A phenylalanine on a loop marks the binding site on the DM10 domain of human nucleoside diphosphate kinase homolog 7. It shares this surface with a second phenylalanine, on a strand, and several arginines and lysines. All structures and binding outcomes here are computed predictions, with nothing measured at the bench.

Target sequence: HSERFVFIAEWYDPNASLLRRYELLFYPGDGSVEMHDVKNHRTFLKRTKYDNLHLEDLFIGNKVNVFSRQLVLIDYGDQYTARQLGSRK

Starting minibinder, 93 residues: GFSKKEIKKLIEKFKKAHANREVDDGDGDMKTDLFQLSLQMKDEEIKEKFEKALNAYIQAIINYDETGDEKFLDIADKEFNEIYGYLMELLKQ

A model of the two together, with the target as the first chain:
Amino acid sequence: HSERFVFIAEWYDPNASLLRRYELLFYPGDGSVEMHDVKNHRTFLKRTKYDNLHLEDLFIGNKVNVFSRQLVLIDYGDQYTARQLGSRK
Amino acid sequence: GFSKKEIKKLIEKFKKAHANREVDDGDGDMKTDLFQLSLQMKDEEIKEKFEKALNAYIQAIINYDETGDEKFLDIADKEFNEIYGYLMELLKQ
């Protein structure tokens, strides 16, 4: 299953008083997630199964938790995601 | 799931990474494996605390690398000890 959706997500780091941005990738075929730190161009979380995130959770403005890290979805991360999911609320 | 042998190996990777002030092991799998290990924790409160400690630990090392501010090493040391405690309890189960 190769289909994936990509969002830009924000996380507030309370210890640094900074907002951090991640690409959050979701693969609906097996329910796996992947996270990349936008600023550092580093993988934060390699692709791994995560049953607590679902496709219906993925819309702009929503807050989602990935391993207890609360992310706010602020934008689509690619054109495919925007096209496929762009009218969701 | 992780066997006790795999958990012991992961603990050794974590200890080594912390001693070297690194966020991951040489293979780049340690962070993800530790997060996956949290899914084996049956107590939801402990699971959440473990995940939050691991998140704080990783970010503190990253923040130290970015700023050089030693407060982040103090945070990382604190969170390391908390995570280590949860890992040792998990081995007893």

The loop phenylalanine is the target's Phe67, and its companion is Phe44. Binder helix 2 lays Lys31, Phe35 and Leu39 across the pair. Helix 3 also touches both and makes polar contacts with target residues including Asp13, Arg20, Ser68 and Arg69, while helix 4 meets the target's Asn15 and Ala16. Each variant is built on and compared with the baseline, the best design so far.

## Variant 1: M30F, S38A, A56G, N81D

With M30F, S38A, A56G and N81D, predicted affinity falls slightly. The binder's Ser38 and Ala56 graze target Phe67 and Asn15, respectively, and their replacements lose those contacts. Positions 30 and 81 have no steady partner before or after. The binder's salt bridge to target Lys46 also moves from Asp29 to Asp25, but no single mutation can be blamed.

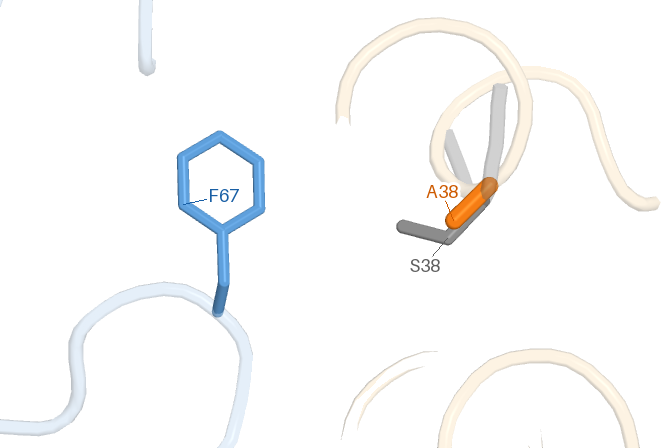
S38A near target Phe67, with the old side chain gray, the new one orange and the target blue. These views use one predicted model apiece and draw its polar contacts as dashes; the text goes by what most predictions agree on, which may be fewer bonds.

## Variant 2: K31L

K31L, in helix 2, leaves computed binding about level. Lysine rests against target Phe44, whereas leucine only brushes it. Lysine's long hydrocarbon stem may already supply what this spot can use.

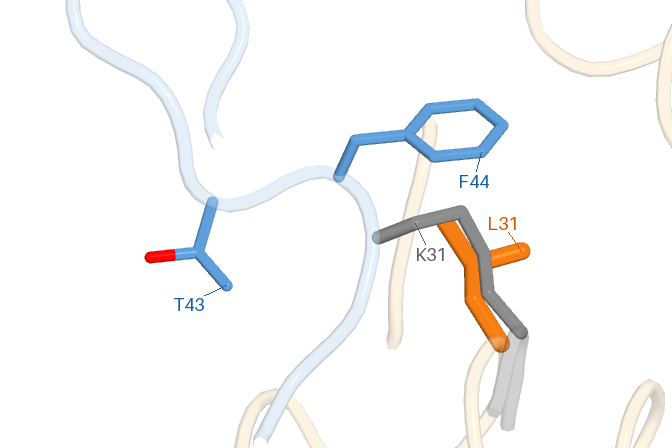
K31L beside target Thr43 and Phe44.

## Variant 3: G28E, Q36K, E48T, K71R

Together, G28E, Q36K, E48T and K71R are expected to help slightly, and all four enter the baseline. In helix 2, Lys36 still leans on target Thr48 but gives up glutamine's hydrogen bonds to that residue and the target's Lys49 backbone. The other mutated positions make glancing contact at most. Binder Thr32 and Phe35 gain packing against target Lys46 and Leu45, respectively, so helix 2 may sit a little more snugly.

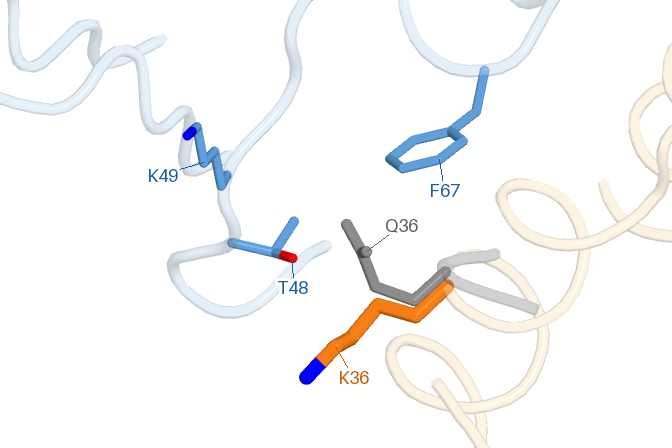
Q36K with target Thr48, Lys49 and Phe67.

## Variant 4: I75H

Computed binding goes down with I75H in helix 4. Histidine hydrogen-bonds to target Asn15, which isoleucine simply lies against. Meanwhile binder Ile58 loses target Phe44, and binder Gln59 loses its hydrogen bond to target Tyr22. A new hydrogen bond must repay the cost of shedding water, and this one may not.

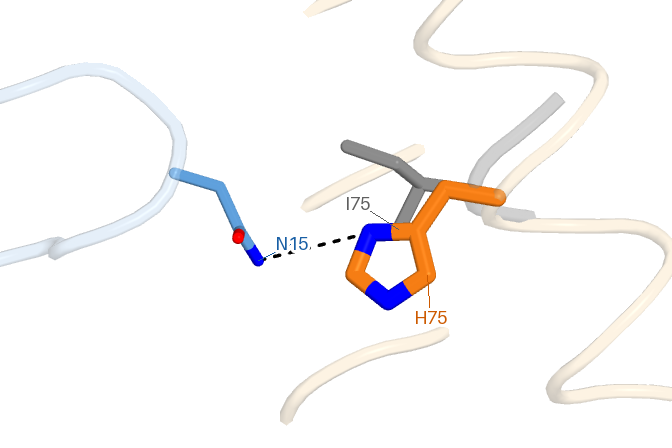
I75H next to target Asn15.

## Variant 5: T32W, F35V, N63V, E66Y

Combining T32W, F35V, N63V and E66Y makes predicted affinity fall sharply. In the baseline, Thr32 bonds to the target's Lys46 backbone and Phe35 contacts both target phenylalanines. Binder Asn63 bonds to target Asp13 and Arg20, and binder Glu66 pairs with target Arg20 and Lys39. The mutant cannot be placed reliably, plausibly because helices 2 and 3 lose anchors at once.

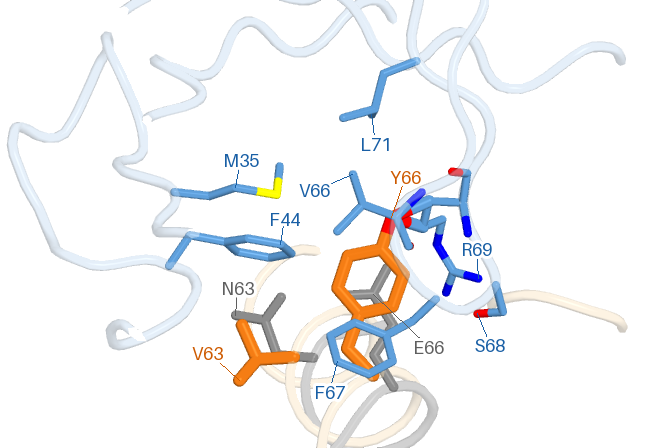
E66Y and N63V, with the old binder overlaid on the new pose, near target residues including Phe44, Phe67 and Arg69.

## Variant 6: S38Y, E51T, K52S

S38Y, E51T and K52S are expected to hurt badly. The baseline's Glu51, in helix 3, touches target Phe67 and hydrogen-bonds to target Ser68, while binder Ser38 and Lys52 skim the same loop. Threonine may be too short or tyrosine too bulky, but the new pose is too uncertain to tell.

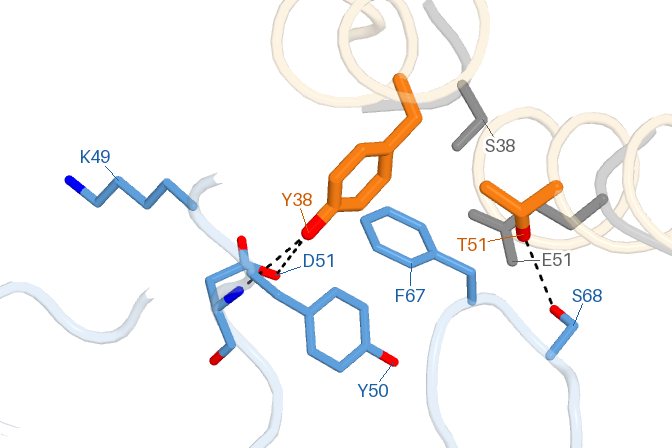
S38Y and E51T with target Lys49, Tyr50, Asp51, Phe67 and Ser68.

## Variant 7: K36S

Predicted affinity holds steady with K36S, so the baseline keeps lysine. Serine replaces packing against target Thr48 with a hydrogen bond to it. Either interaction seems adequate at this helix 2 position.

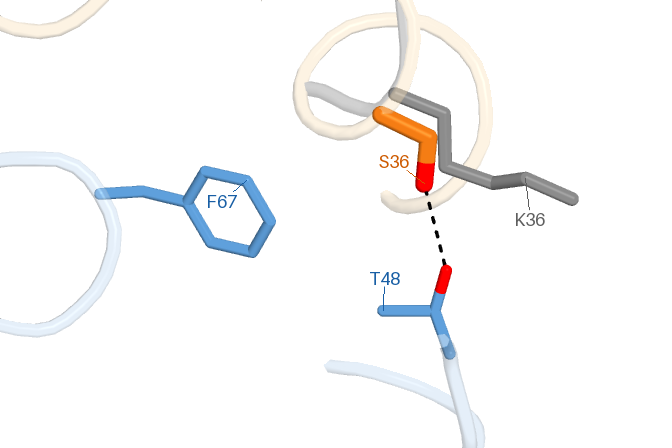
K36S near target Thr48 and Phe67.

## Variant 8: D43S

The loop mutation D43S sends computed binding down. Neither side chain has a lasting target contact, so local contacts do not explain the result. Binder Lys31 and Ile58 both lose target Phe44, which suggests an indirect effect on how helices 2 and 3 sit.

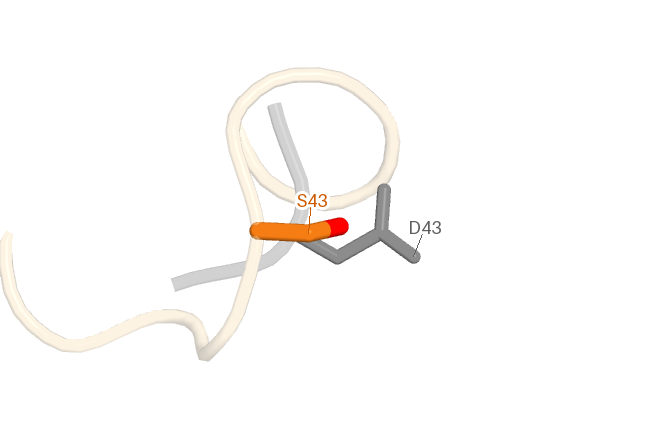
D43S, with no target residue close enough to draw.

## Variant 9: Q59Y, R71Y, F72W

When Q59Y, R71Y and F72W arrive together, predicted affinity falls steeply. Binder Tyr59 reaches more of the target than glutamine does, Tyr71 loses a faint contact with target Asn15, and Trp72 keeps phenylalanine's partners. Elsewhere, binder Asn63 loses its hydrogen bond to target Asp13, and binder Glu66 its salt bridge to target Arg20. The added bulk may unsettle this polar network.

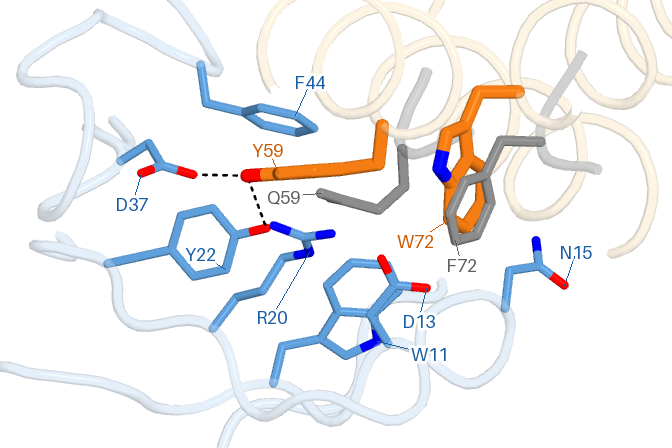
Q59Y and F72W among target Trp11, Asp13, Asn15, Arg20, Tyr22, Asp37 and Phe44.

## Variant 10: L39E

L39E is expected to make little difference. Leucine in helix 2 sits against target Phe67, while glutamate lightly touches the target's Lys49, Tyr50 and Phe67. Tolerance of a charge suggests a partly exposed position. Leucine stays in the baseline.

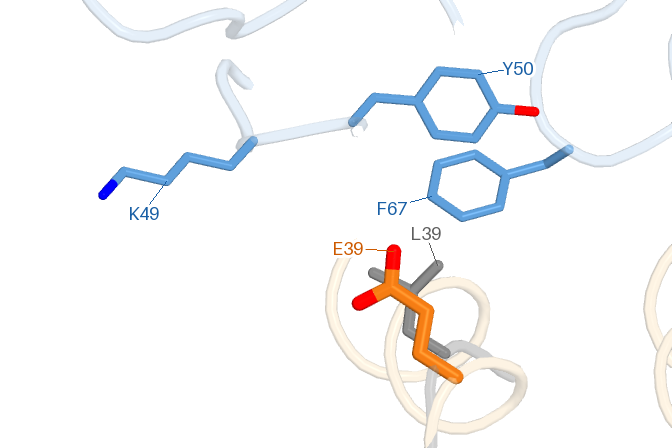
L39E beside target Lys49, Tyr50 and Phe67.

## Variant 11: D29Q, T32K, K52S

With D29Q, T32K and K52S, computed binding goes far down. The baseline holds target Lys46 through a salt bridge from Asp29 and a hydrogen bond from Thr32 to its backbone, while binder Lys52 grazes target Ser68. Removing an acid and adding a lysine near target Lys46 could cause repulsion, but no trustworthy pose emerges to support this. K52S, also present in variant 6, cannot be ruled out.

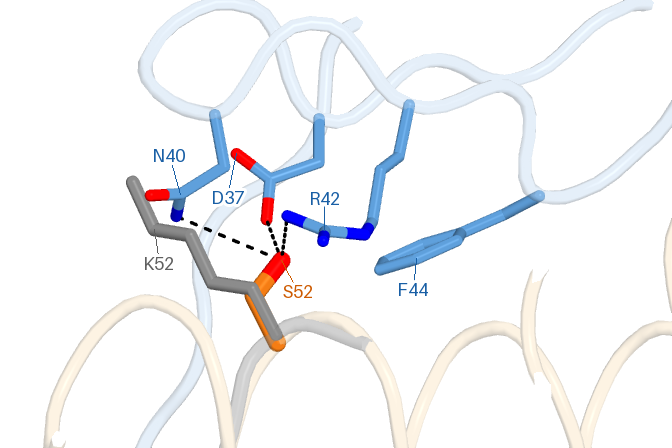
K52S, with the old binder overlaid on the new pose, near target Asp37, Asn40, Arg42 and Phe44.

## Variant 12: Q59Y

On its own, Q59Y leaves predicted affinity essentially unchanged and is not adopted. Glutamine in helix 3 touches target Trp11 and hydrogen-bonds to target Tyr22 and Arg69. Tyrosine contacts all three plus the target's Arg20 and Phe44, and hydrogen-bonds to its Tyr22 and Asp37. More contacts therefore need not mean tighter predicted binding. Variant 9's loss probably involves its helix 4 mutations, with or without help from Q59Y.

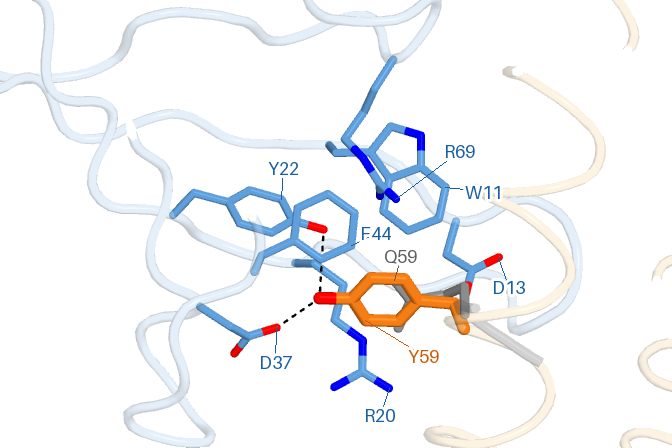
Q59Y among target Trp11, Asp13, Arg20, Tyr22, Asp37, Phe44 and Arg69.

## Variant 13: H18N, D29G, E89I

Computed binding goes up slightly with H18N, D29G and E89I, which are all carried forward. Binder positions 18 and 89 stay clear of the target. In the loop, Gly29 gives up the salt bridge to target Lys46, while the backbone of binder Asp27 gains a hydrogen bond to that lysine. Glycine's flexibility may help the loop settle, though its effect is not isolated.

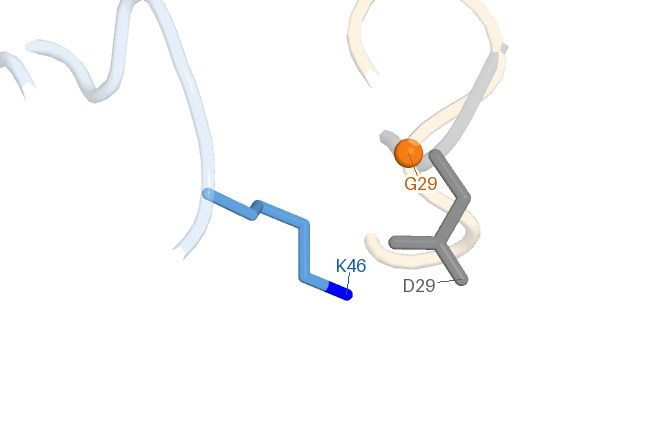
D29G next to target Lys46.

## Variant 14: Q59D

With Q59D, predicted affinity rises, and aspartate joins the baseline. It keeps the contact with target Trp11 and turns a hydrogen bond to target Arg69 into a salt bridge. Neither glutamine nor tyrosine offers this charge pairing, which appears to outweigh repulsion from the target's nearby Asp13.

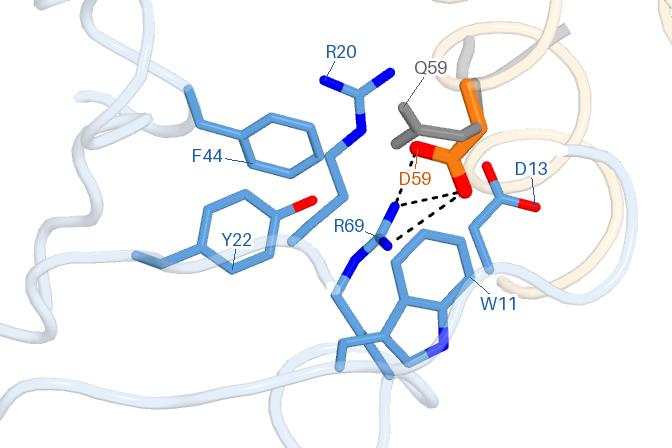
Q59D among target Trp11, Asp13, Arg20, Tyr22, Phe44 and Arg69.

## Variant 15: T32Q

Computed binding hardly moves with T32Q, and threonine stays. Glutamine preserves the hydrogen bond from helix 2 to the target's Lys46 backbone but loses packing against target Leu45 and Thr48. That bond may matter more here than the side chain's exact shape.

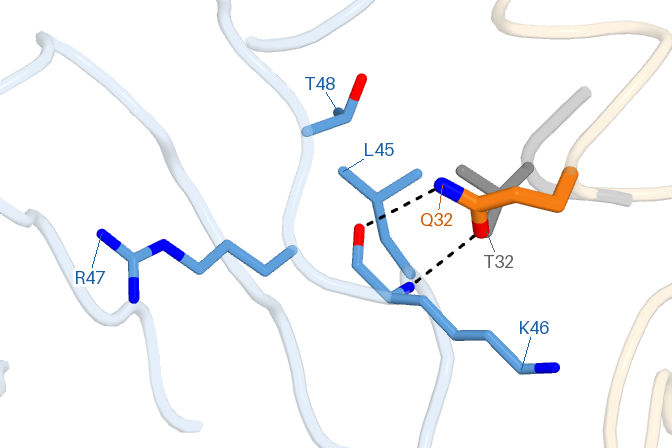
T32Q alongside target Leu45, Lys46, Arg47 and Thr48.

## What the target wants

The best design is variant 14, with predicted affinity far above that of the start. It carries H18N, G28E, D29G, Q36K, E48T, Q59D, K71R and E89I.

Final sequence: GFSKKEIKKLIEKFKKANANREVDDGDEGMKTDLFKLSLQMKDEEIKTKFEKALNAYIDAIINYDETGDERFLDIADKEFNEIYGYLMILLKQ

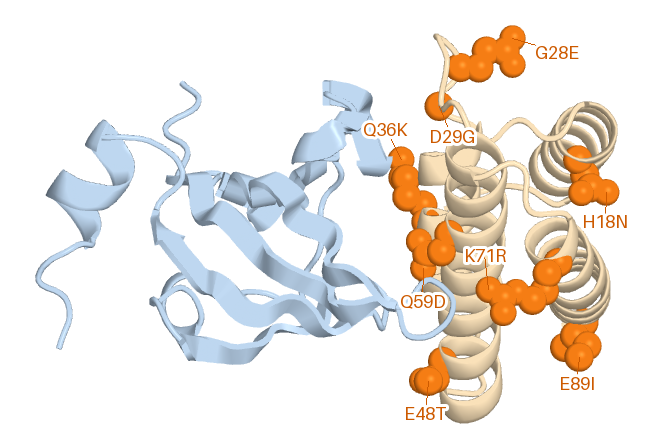
The final complex, with the target pale blue, the binder pale orange and side chains that differ from the start as orange spheres.

The predictions favor nonpolar cover for the target's Phe44, Leu45 and Phe67, supplied by binder Phe35 with Ile58 and Leu39. Around this patch they favor matched polar partners: binder Thr32 for the target's Lys46 backbone, Glu51 for its Ser68, Asn55 for its Phe67 backbone and Arg69, Asn63 for its Asp13 and Arg20, and Glu66 for its Arg20 and Lys39. Most of these assignments rest on modelled contacts or grouped mutations. The clearest isolated gain is a short acid at binder position 59, facing target Arg69.

Binder positions 31, 32, 36 and 39 tolerate the single mutations tried, whereas Asp43 is preferred to serine and Ile75 to histidine. The predictions argue against replacing several anchors together and against crowding larger aromatic side chains into binder positions 59, 71 and 72 at once.